Student: Which surface of RuvA, the Holliday junction branch migration subunit from Lachnospira eligens, does this 77-residue minibinder cover?

The target sequence is MISYIKGELAEILPDVIVVEANGIGYNIYVPGSVPGELPSVGSEVKIYTYMNVKEDECSLFGFLTRDDLSMFKMLICVNGIGPKAALGALSNITADDLRFAVLADDVAAIKALPGIGPKTAQKIIIELKDKLKLDEVFESALSKNKKADNNSNVSNVMMIRNDAVEALVSLGYSSKDALVAVKEVEDIENKDSETVLKEALKKLVKF

The starting binder is SMAMMLRGFKELERESRRRVREVIRRAERGMSDEEAMRELREIAETIENPELRRSALRYLRMSSDPMFVLILLKRVV

The two are predicted to dock like this:
């Protein structure tokens, strides 16, 4: 099993990249969002991988973060979700937004993903919700890793969302209602937790 | 953190919670926001958990909207 490939970015194609390491060019299938996040061809990259092995095929699926790889692995464990469907899903929703949709029981958001039907969306919610409960320590570790964070803006948004959600739960709202309300707050990266909470409360307390 | 502040006040002893409710009532009758926040900080000193106590005191000092804090506390206390 190949954990990651670190090497020179040799080619960028619509849904596959080529990373050259030790004289070998590896085809790595990536979410459609990844090409826009990569540095220039010729730059060194590190791609976290999942090796899919079939009787007559070996494929690499690649992600820029361990969190995205972890979410991909969770998705392919769901009956009815293969690697291509999981890749398509992560091309259309971030791992963080998928996590929120699962915890909020947002079947509509998951069903809207390509190749995902209503029954499969419900399976995803049930199976991932159990796995995400096991990851509560993981979210605490992300808070501790801010000092070495390669993307501090993403870490700040997650902290603000989590603070607002936990505040809403303390106020007596369900985790589902709290997650949905906070997810709907716009421009969260430009707002503090107090502002996010105020806006989320407006959505929960209908006028 | 707002969540830690709310948890701290939620975990208060019965007497301290009664004091919070009294501050809220006086704030509704014209007590200044600054006086209310000062009294809430005094009550927050009675939070048993040191981490929650520290977080609550920091939040009460740094909050930009004292009236919103009072609304939040009315819901959890």
């Amino acid at each position: 099993m190949i954990s990651y490939i670190k090497g020179e970015l040799a080619e960028i194609l619509p849904d596959v990249i080529v990373v050259e390491a030790n004289g070998i060019g590896y085809n790595i299938y990536v979410p459609g969002s990844v090409p826009g996040e990569l540095p220039s061809v010729g730059s060194e990259v590190k791609i976290y991988t999942y090796m899919n092995v079939k009787e007559d095929e070996c494929s690499l699926f690649g992600f820029l973060t361990r969190d995205d790889l972890s979410m991909f692995k969770m998705l392919i464990c769901v009956n009815g979700i293969g690697p291509k469907a999981a890749l398509g899903a992560l091309s259309n929703i971030t791992a963080d937004d998928l996590r929120f949709a699962v915890l909020a029981d947002d079947v509509a958001a998951i069903k809207a993903l390509p190749g995902i039907g209503p029954k499969t969306a419900q399976k995803i919610i049930i199976e991932l919700k159990d796995k995400l409960k096991l990851d509560e320590v993981f979210e605490s570790a992300l808070s501790k890793n801010k000092k070495a964070d390669n993307n501090s803006n993403v870490s700040n948004v997650m902290m603000i969302r989590n603070d607002a959600v936990e505040a809403l739960v303390s106020l007596g709202y369900s985790s589902k209602d709290a997650l949905v309300a906070v997810k709907e707050v716009e421009d969260i990266e430009n707002k503090d937790s107090e502002t996010v909470l105020k806006e989320a409360l407006k959505k929960l307390v209908k006028f | 953190s707002m969540a830690m502040m709310l948890r701290g006040f939620k975990e208060l002893e019965r007497e301290s919670r009664r004091r919070v409710r009294e501050v809220i009532r006086r704030a509704e009758r014209g007590m200044s926001d600054e006086e209310a926040m000062r009294e809430l900080r005094e009550i927050a000193e009675t939070i048993e958990n040191p981490e929650l106590r520290r977080s609550a005191l920091r939040y009460l000092r740094m909050s930009s909207d004292p009236m919103f804090v009072l609304i939040l506390l009315k819901r959890v206390v």

Tutor: It covers a mostly helical patch, where target leucines L171, L197 and L201 and the small A167 lie among polar residues, including D163, E166, S170, E194 and K198. The binder meets it with helices 1, 4 and 5 and nearby loops. All structures and outcomes here are computed, and none is backed by experiment. Residues we discuss numbered 100 or above are the target's; the rest are the binder's.

Student: Is the candidate S1Y+A3W+L6Q likely to gain or lose affinity?

Tutor: Likely to lose a great deal. In the starting design, our baseline, S1 and the A3 backbone hydrogen-bond to target D163, while L6 rests against A167, S170 and L171. The candidate has no reliable docked arrangement. Crowding by the rings or loss of the nonpolar leucine could be responsible, but the edits cannot be separated.

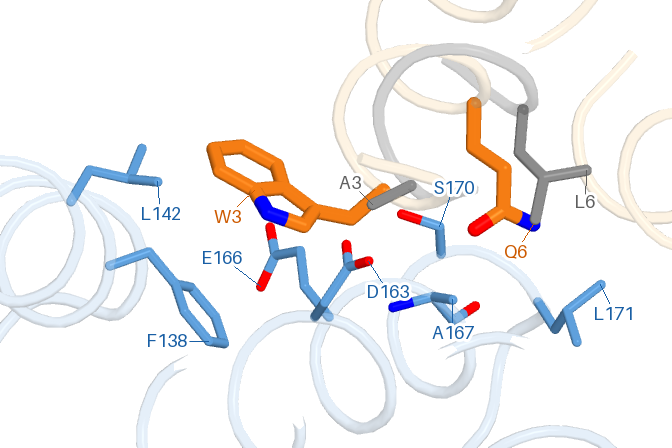
A3W and L6Q are shown with old side chains gray, new ones orange, and target residues, including D163, E166, A167 and L171, blue. The close-ups each come from a single predicted structure, whose polar contacts are dashed; only those that persist from model to model count as bonds in the text.

Student: How is binding affected by E39R+E48R+L73A?

Tutor: Positively, in the prediction, and this becomes the baseline. The positions lie in helix 3, a loop and helix 5, and none touches the target steadily before or after. Binder S64 even loses its hydrogen bond to E194, so the contacts don't explain the gain.

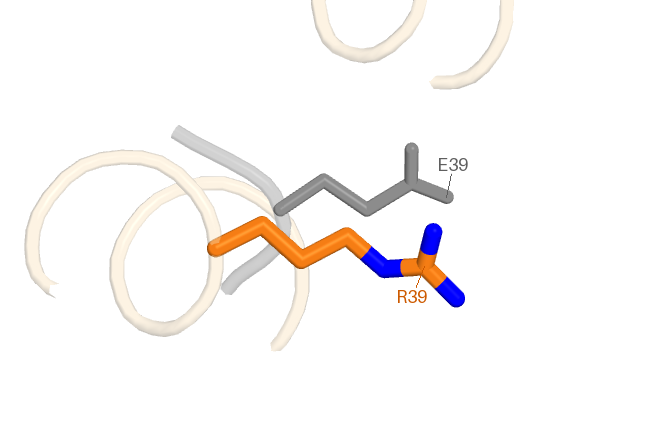
E39R is shown with no target residue near enough to draw.

Student: Hypothetically, would S64K make binding worse or better?

Tutor: Neither, as modelled, so the baseline stays. Serine and lysine both just graze target E194 from this loop, and no salt bridge appears. Binder M2 loses contact with A167 at no evident cost.

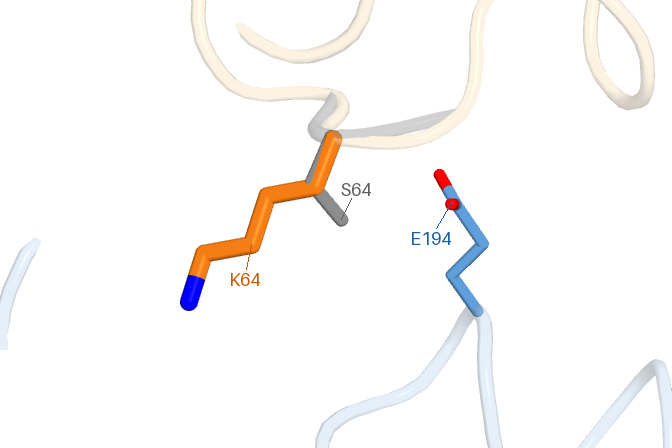
S64K is shown beside target E194, with the old binder overlaid on the new pose.

Student: Does S63R gain or lose affinity compared with the baseline?

Tutor: It loses predicted affinity and is dropped. Loop residue S63 hydrogen-bonds to target E194, whereas arginine finds no lasting partner. Binder D65 also stops packing against K198, and new contacts, including a salt bridge from R7 to E166, don't compensate. A short hydroxyl side chain seems to fit here better than a long positive one.

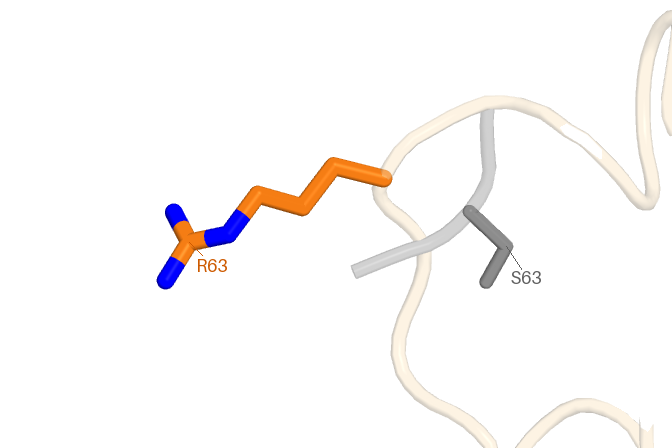
S63R is shown with the old binder overlaid on the new pose and no target residue in range.

Student: Does I71M still hold onto the target as well as before?

Tutor: Yes, and it is predicted to hold better, so it joins the baseline. In helix 5, I71 has no steady contact, while methionine just reaches target L201. The flexible chain may extend the nonpolar contact, though so light a touch is only a partial explanation.

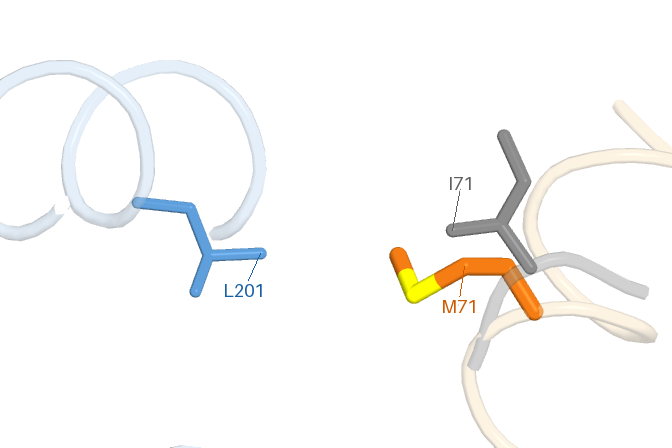
I71M is shown beside target L201.

Student: Should I expect E34R+M62T+L70I to leave binding intact, or change it?

Tutor: Expect a slight change for the better, and all three edits carry forward. They sit in helices 3, 4 and 5, with no stable target contact in either form, which leaves the small gain unexplained.

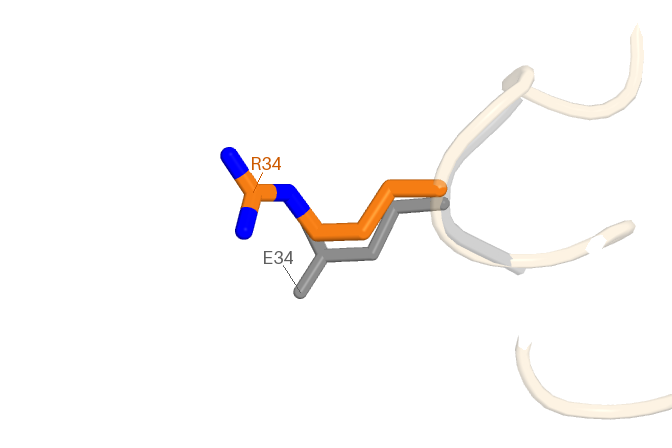
E34R is shown with no target residue close enough to include.

Student: On this baseline, is S64K likely to gain or lose affinity?

Tutor: Likely neither, and it isn't kept. Lysine again only brushes target E194. Binder M4 picks up F138, and the D65 backbone hydrogen-bonds to E194, but those two acids also come close, perhaps offsetting any benefit.

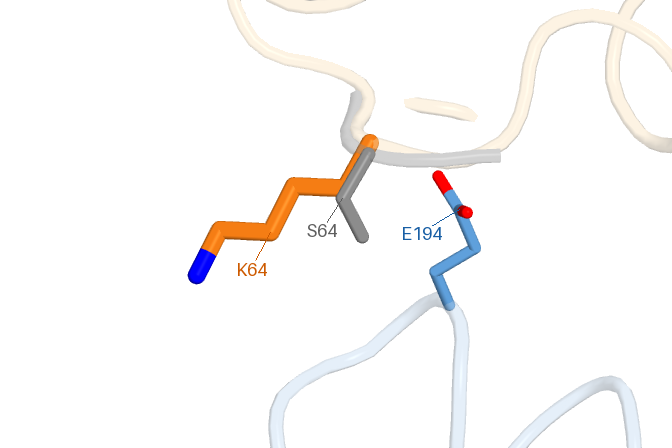
S64K is shown next to target E194.

Student: How is binding affected by M2K?

Tutor: Very negatively, by prediction, so the baseline stands. At the start of helix 1, M2 nestles against target D163, S193, E194 and L197, with its backbone hydrogen-bonded to D163. With lysine, the binder cannot be placed confidently. Despite the nearby acids, this spot probably suits a nonpolar chain better than a partly buried charge.

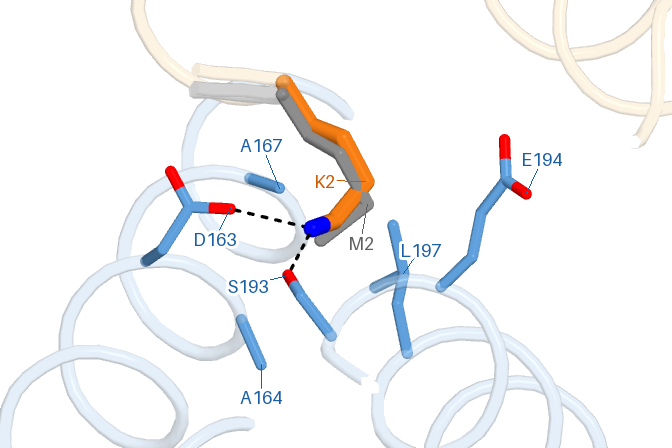
M2K is shown among target D163, S193, E194 and L197.

Student: Would F68Q make the binder worse or better?

Tutor: Far worse, as computed, and it is dropped. From helix 5, F68 lies across target E194, L197, K198 and L201. Glutamine keeps K198 and hydrogen-bonds to the E194 backbone, but gives up both leucines, and binder R75 loses its packing against L171. New hydrogen bonds, including those from S64, apparently cannot replace the ring's broad nonpolar face.

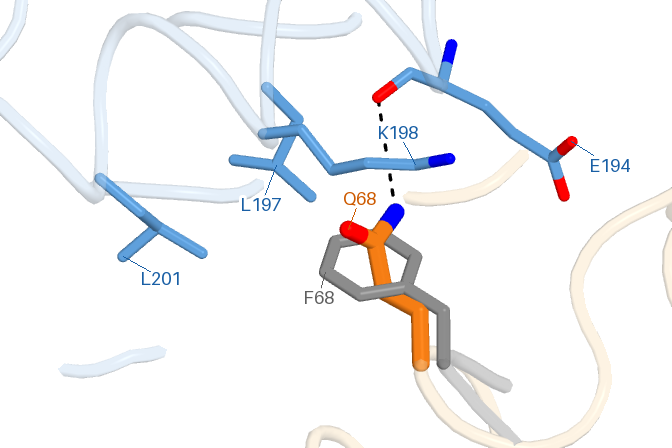
F68Q is shown with target E194, L197, K198 and L201.

Student: Does M2T+K10S+D65H gain or lose affinity against the baseline?

Tutor: It loses heavily in the prediction and is set aside. In the baseline, M2 sits against L197, helix 1's K10 hydrogen-bonds to the S170 backbone, and loop residue D65 forms a salt bridge with K198. No dependable complex emerges. Shorter chains and a missing negative charge could weaken all these contacts, so no single edit takes the blame.

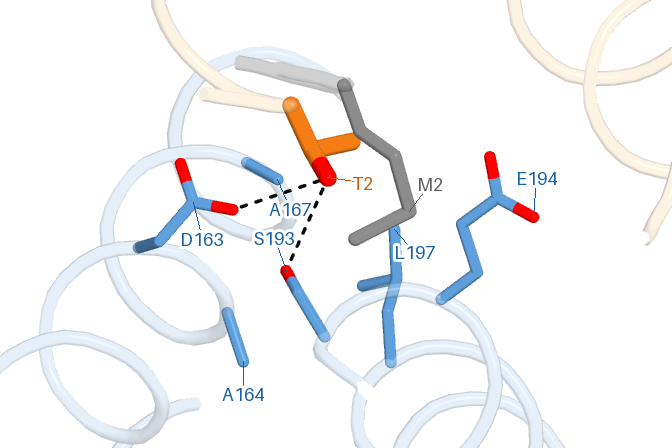
M2T is shown with target D163, S193, E194 and L197.

Student: Does D65W hold on as well as before?

Tutor: No, it is expected to hold far less well, so D65 stays. Aspartate both touches target K198 and pairs with its charge, while the tryptophan candidate has no trustworthy placement. The lost charge, the added bulk or both may be responsible.

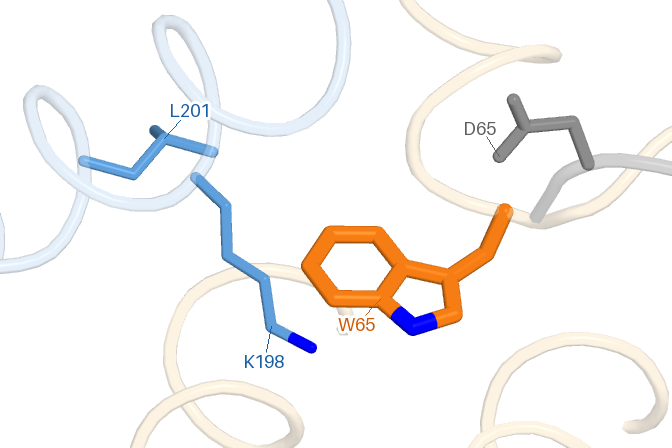
D65W is shown with target K198 and L201, with the old binder overlaid on the new pose.

Student: Should I expect M2A to leave binding intact?

Tutor: Expect a change for the worse, so M2 stays. Alanine only skims L197, losing methionine's other contacts, and binder S1 and A3 lose their hydrogen bonds to D163. Gains elsewhere, such as R75 bonding to Y173, fall short. Methionine's reach probably helps seat the whole N-terminus.

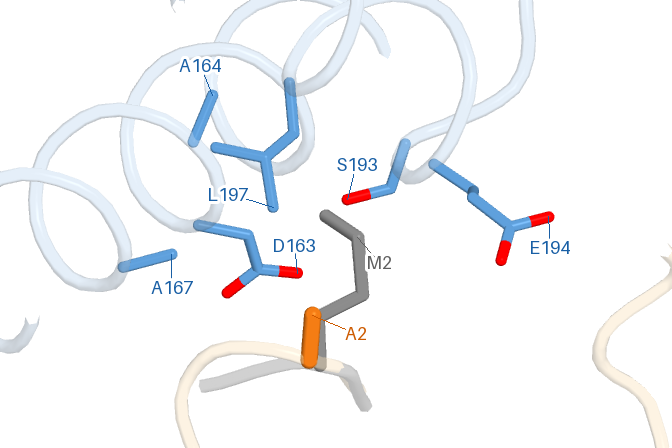
M2A is shown amid target D163, S193, E194 and L197.

Student: Is S16D+E22R+S64K likely to gain or lose affinity?

Tutor: Likely neither; affinity probably holds, and the baseline is unchanged. Positions 16 and 22 in helix 2 make no steady contact either way, and position 64 still just grazes E194. Binder K10 loses its packing against S170 with little apparent effect.

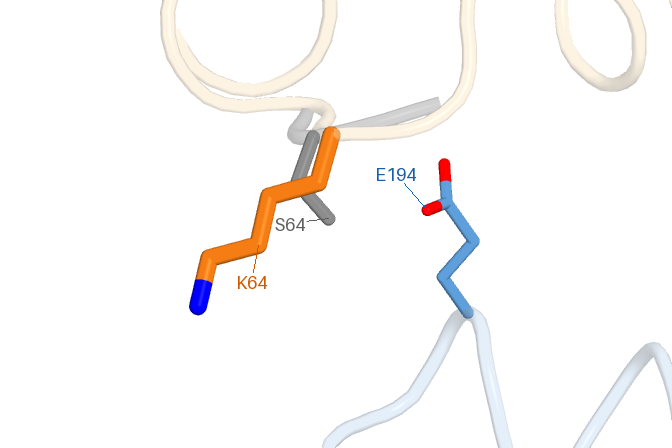
S64K is shown alongside target E194.

Student: How is binding affected by I43V+A56S+S64K?

Tutor: It isn't, really, in the prediction, and the edits aren't kept. Positions 43 and 56, in helices 3 and 4, remain off the interface, and K64 only brushes E194. Binder M71 gains contact with F207, while D65 again gains a backbone hydrogen bond to E194 as their like charges approach.

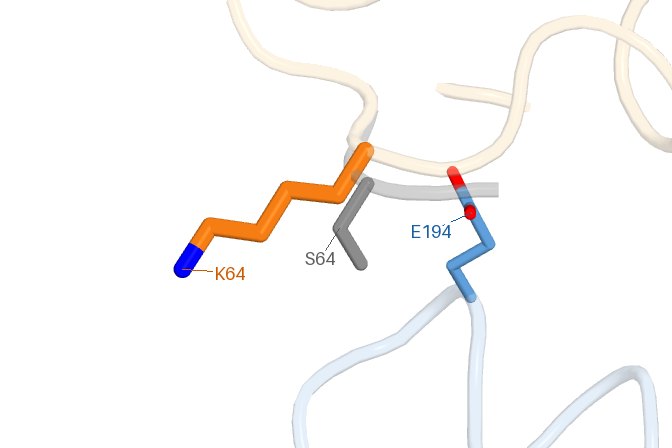
S64K is shown with target E194.

Student: Hypothetically, would K10V+S63H+L72Y be worse or better?

Tutor: Far worse, as modelled, so the baseline holds. There, K10 and S63 hydrogen-bond to S170 and E194, and L72 in helix 5 lies against L171 and L197. The candidate yields no convincing complex. Valine cannot make lysine's hydrogen bond, and either ring might fit poorly, but their effects are entangled.

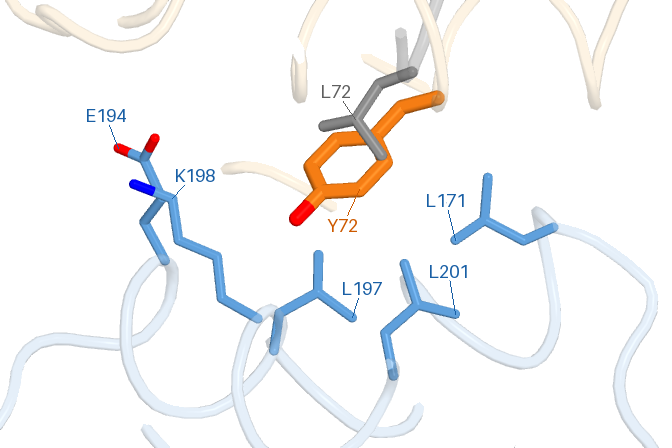
L72Y is shown with target L171, E194, L197, K198 and L201.

Student: Does K10N+D65Y+L72W gain or lose affinity?

Tutor: It loses much of its predicted affinity and is dropped. The edits replace the binder's partners for S170, for K198, and for L171 and L197, and the resulting placement is too uncertain to give contacts. Losing the salt bridge or crowding the leucines is plausible, though neither is isolated.

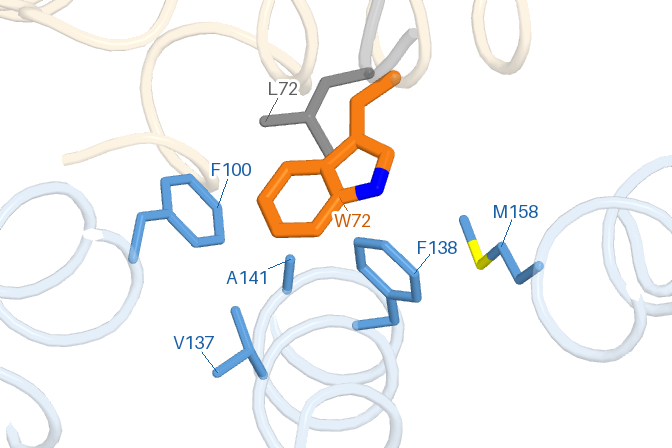
L72W is shown with target F100, V137, F138, A141 and M158, with the old binder overlaid on the new pose.

Student: Does M2F+G8S+R29N still hold on as well?

Tutor: No, its predicted hold is far weaker, and it isn't kept. G8 in helix 1 and R29 in helix 2 have no steady target contacts, whereas M2 fits against D163, S193, E194 and L197. No reliable bound structure results. A rigid ring may not fit methionine's space, though the other edits could disturb the binder's fold.

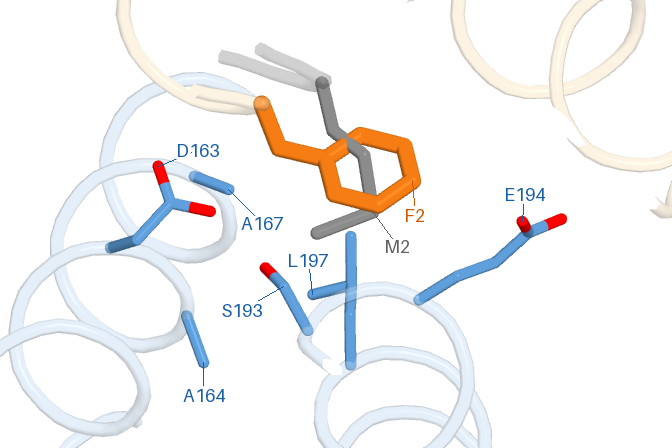
M2F is shown near target D163, S193, E194 and L197.

Student: Which design comes out best overall?

Tutor: The one carrying E34R+E39R+E48R+M62T+L70I+I71M+L73A. It is predicted to be far better than the start, with moderate confidence in its interface.

Its sequence is SMAMMLRGFKELERESRRRVREVIRRAERGMSDREAMRRLREIAETIRNPELRRSALRYLRTSSDPMFVIMLAKRVV

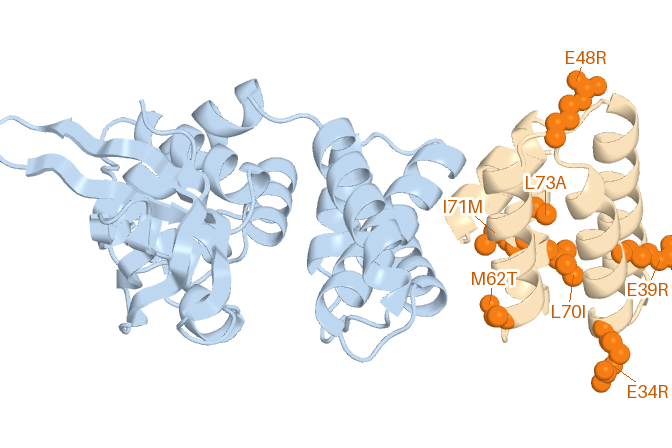
The whole complex is shown with the target pale blue, the binder pale orange, and side chains that differ from the start as orange spheres.

Student: What does this target want from a binder?

Tutor: The predictions favor a nonpolar core: flexible methionine at binder position 2, aromatic F68 across target L197 and L201, and probably leucines at 6 and 72 against L171, though neither is edited alone. Around it, they favor a short hydrogen-bond donor at 63 for E194 and an acid at 65 for K198. The best model also links the N-terminus to D163, R7 to E166, K10 to S170, Y59 to E194 and R75 to L171.

The predicted gains come from methionine at 71, on the rim, and grouped edits outside the interface, while lysine at 64 adds nothing. The predictions argue against shrinking or charging M2, making F68 polar, or replacing S63 and D65 with long or bulky side chains.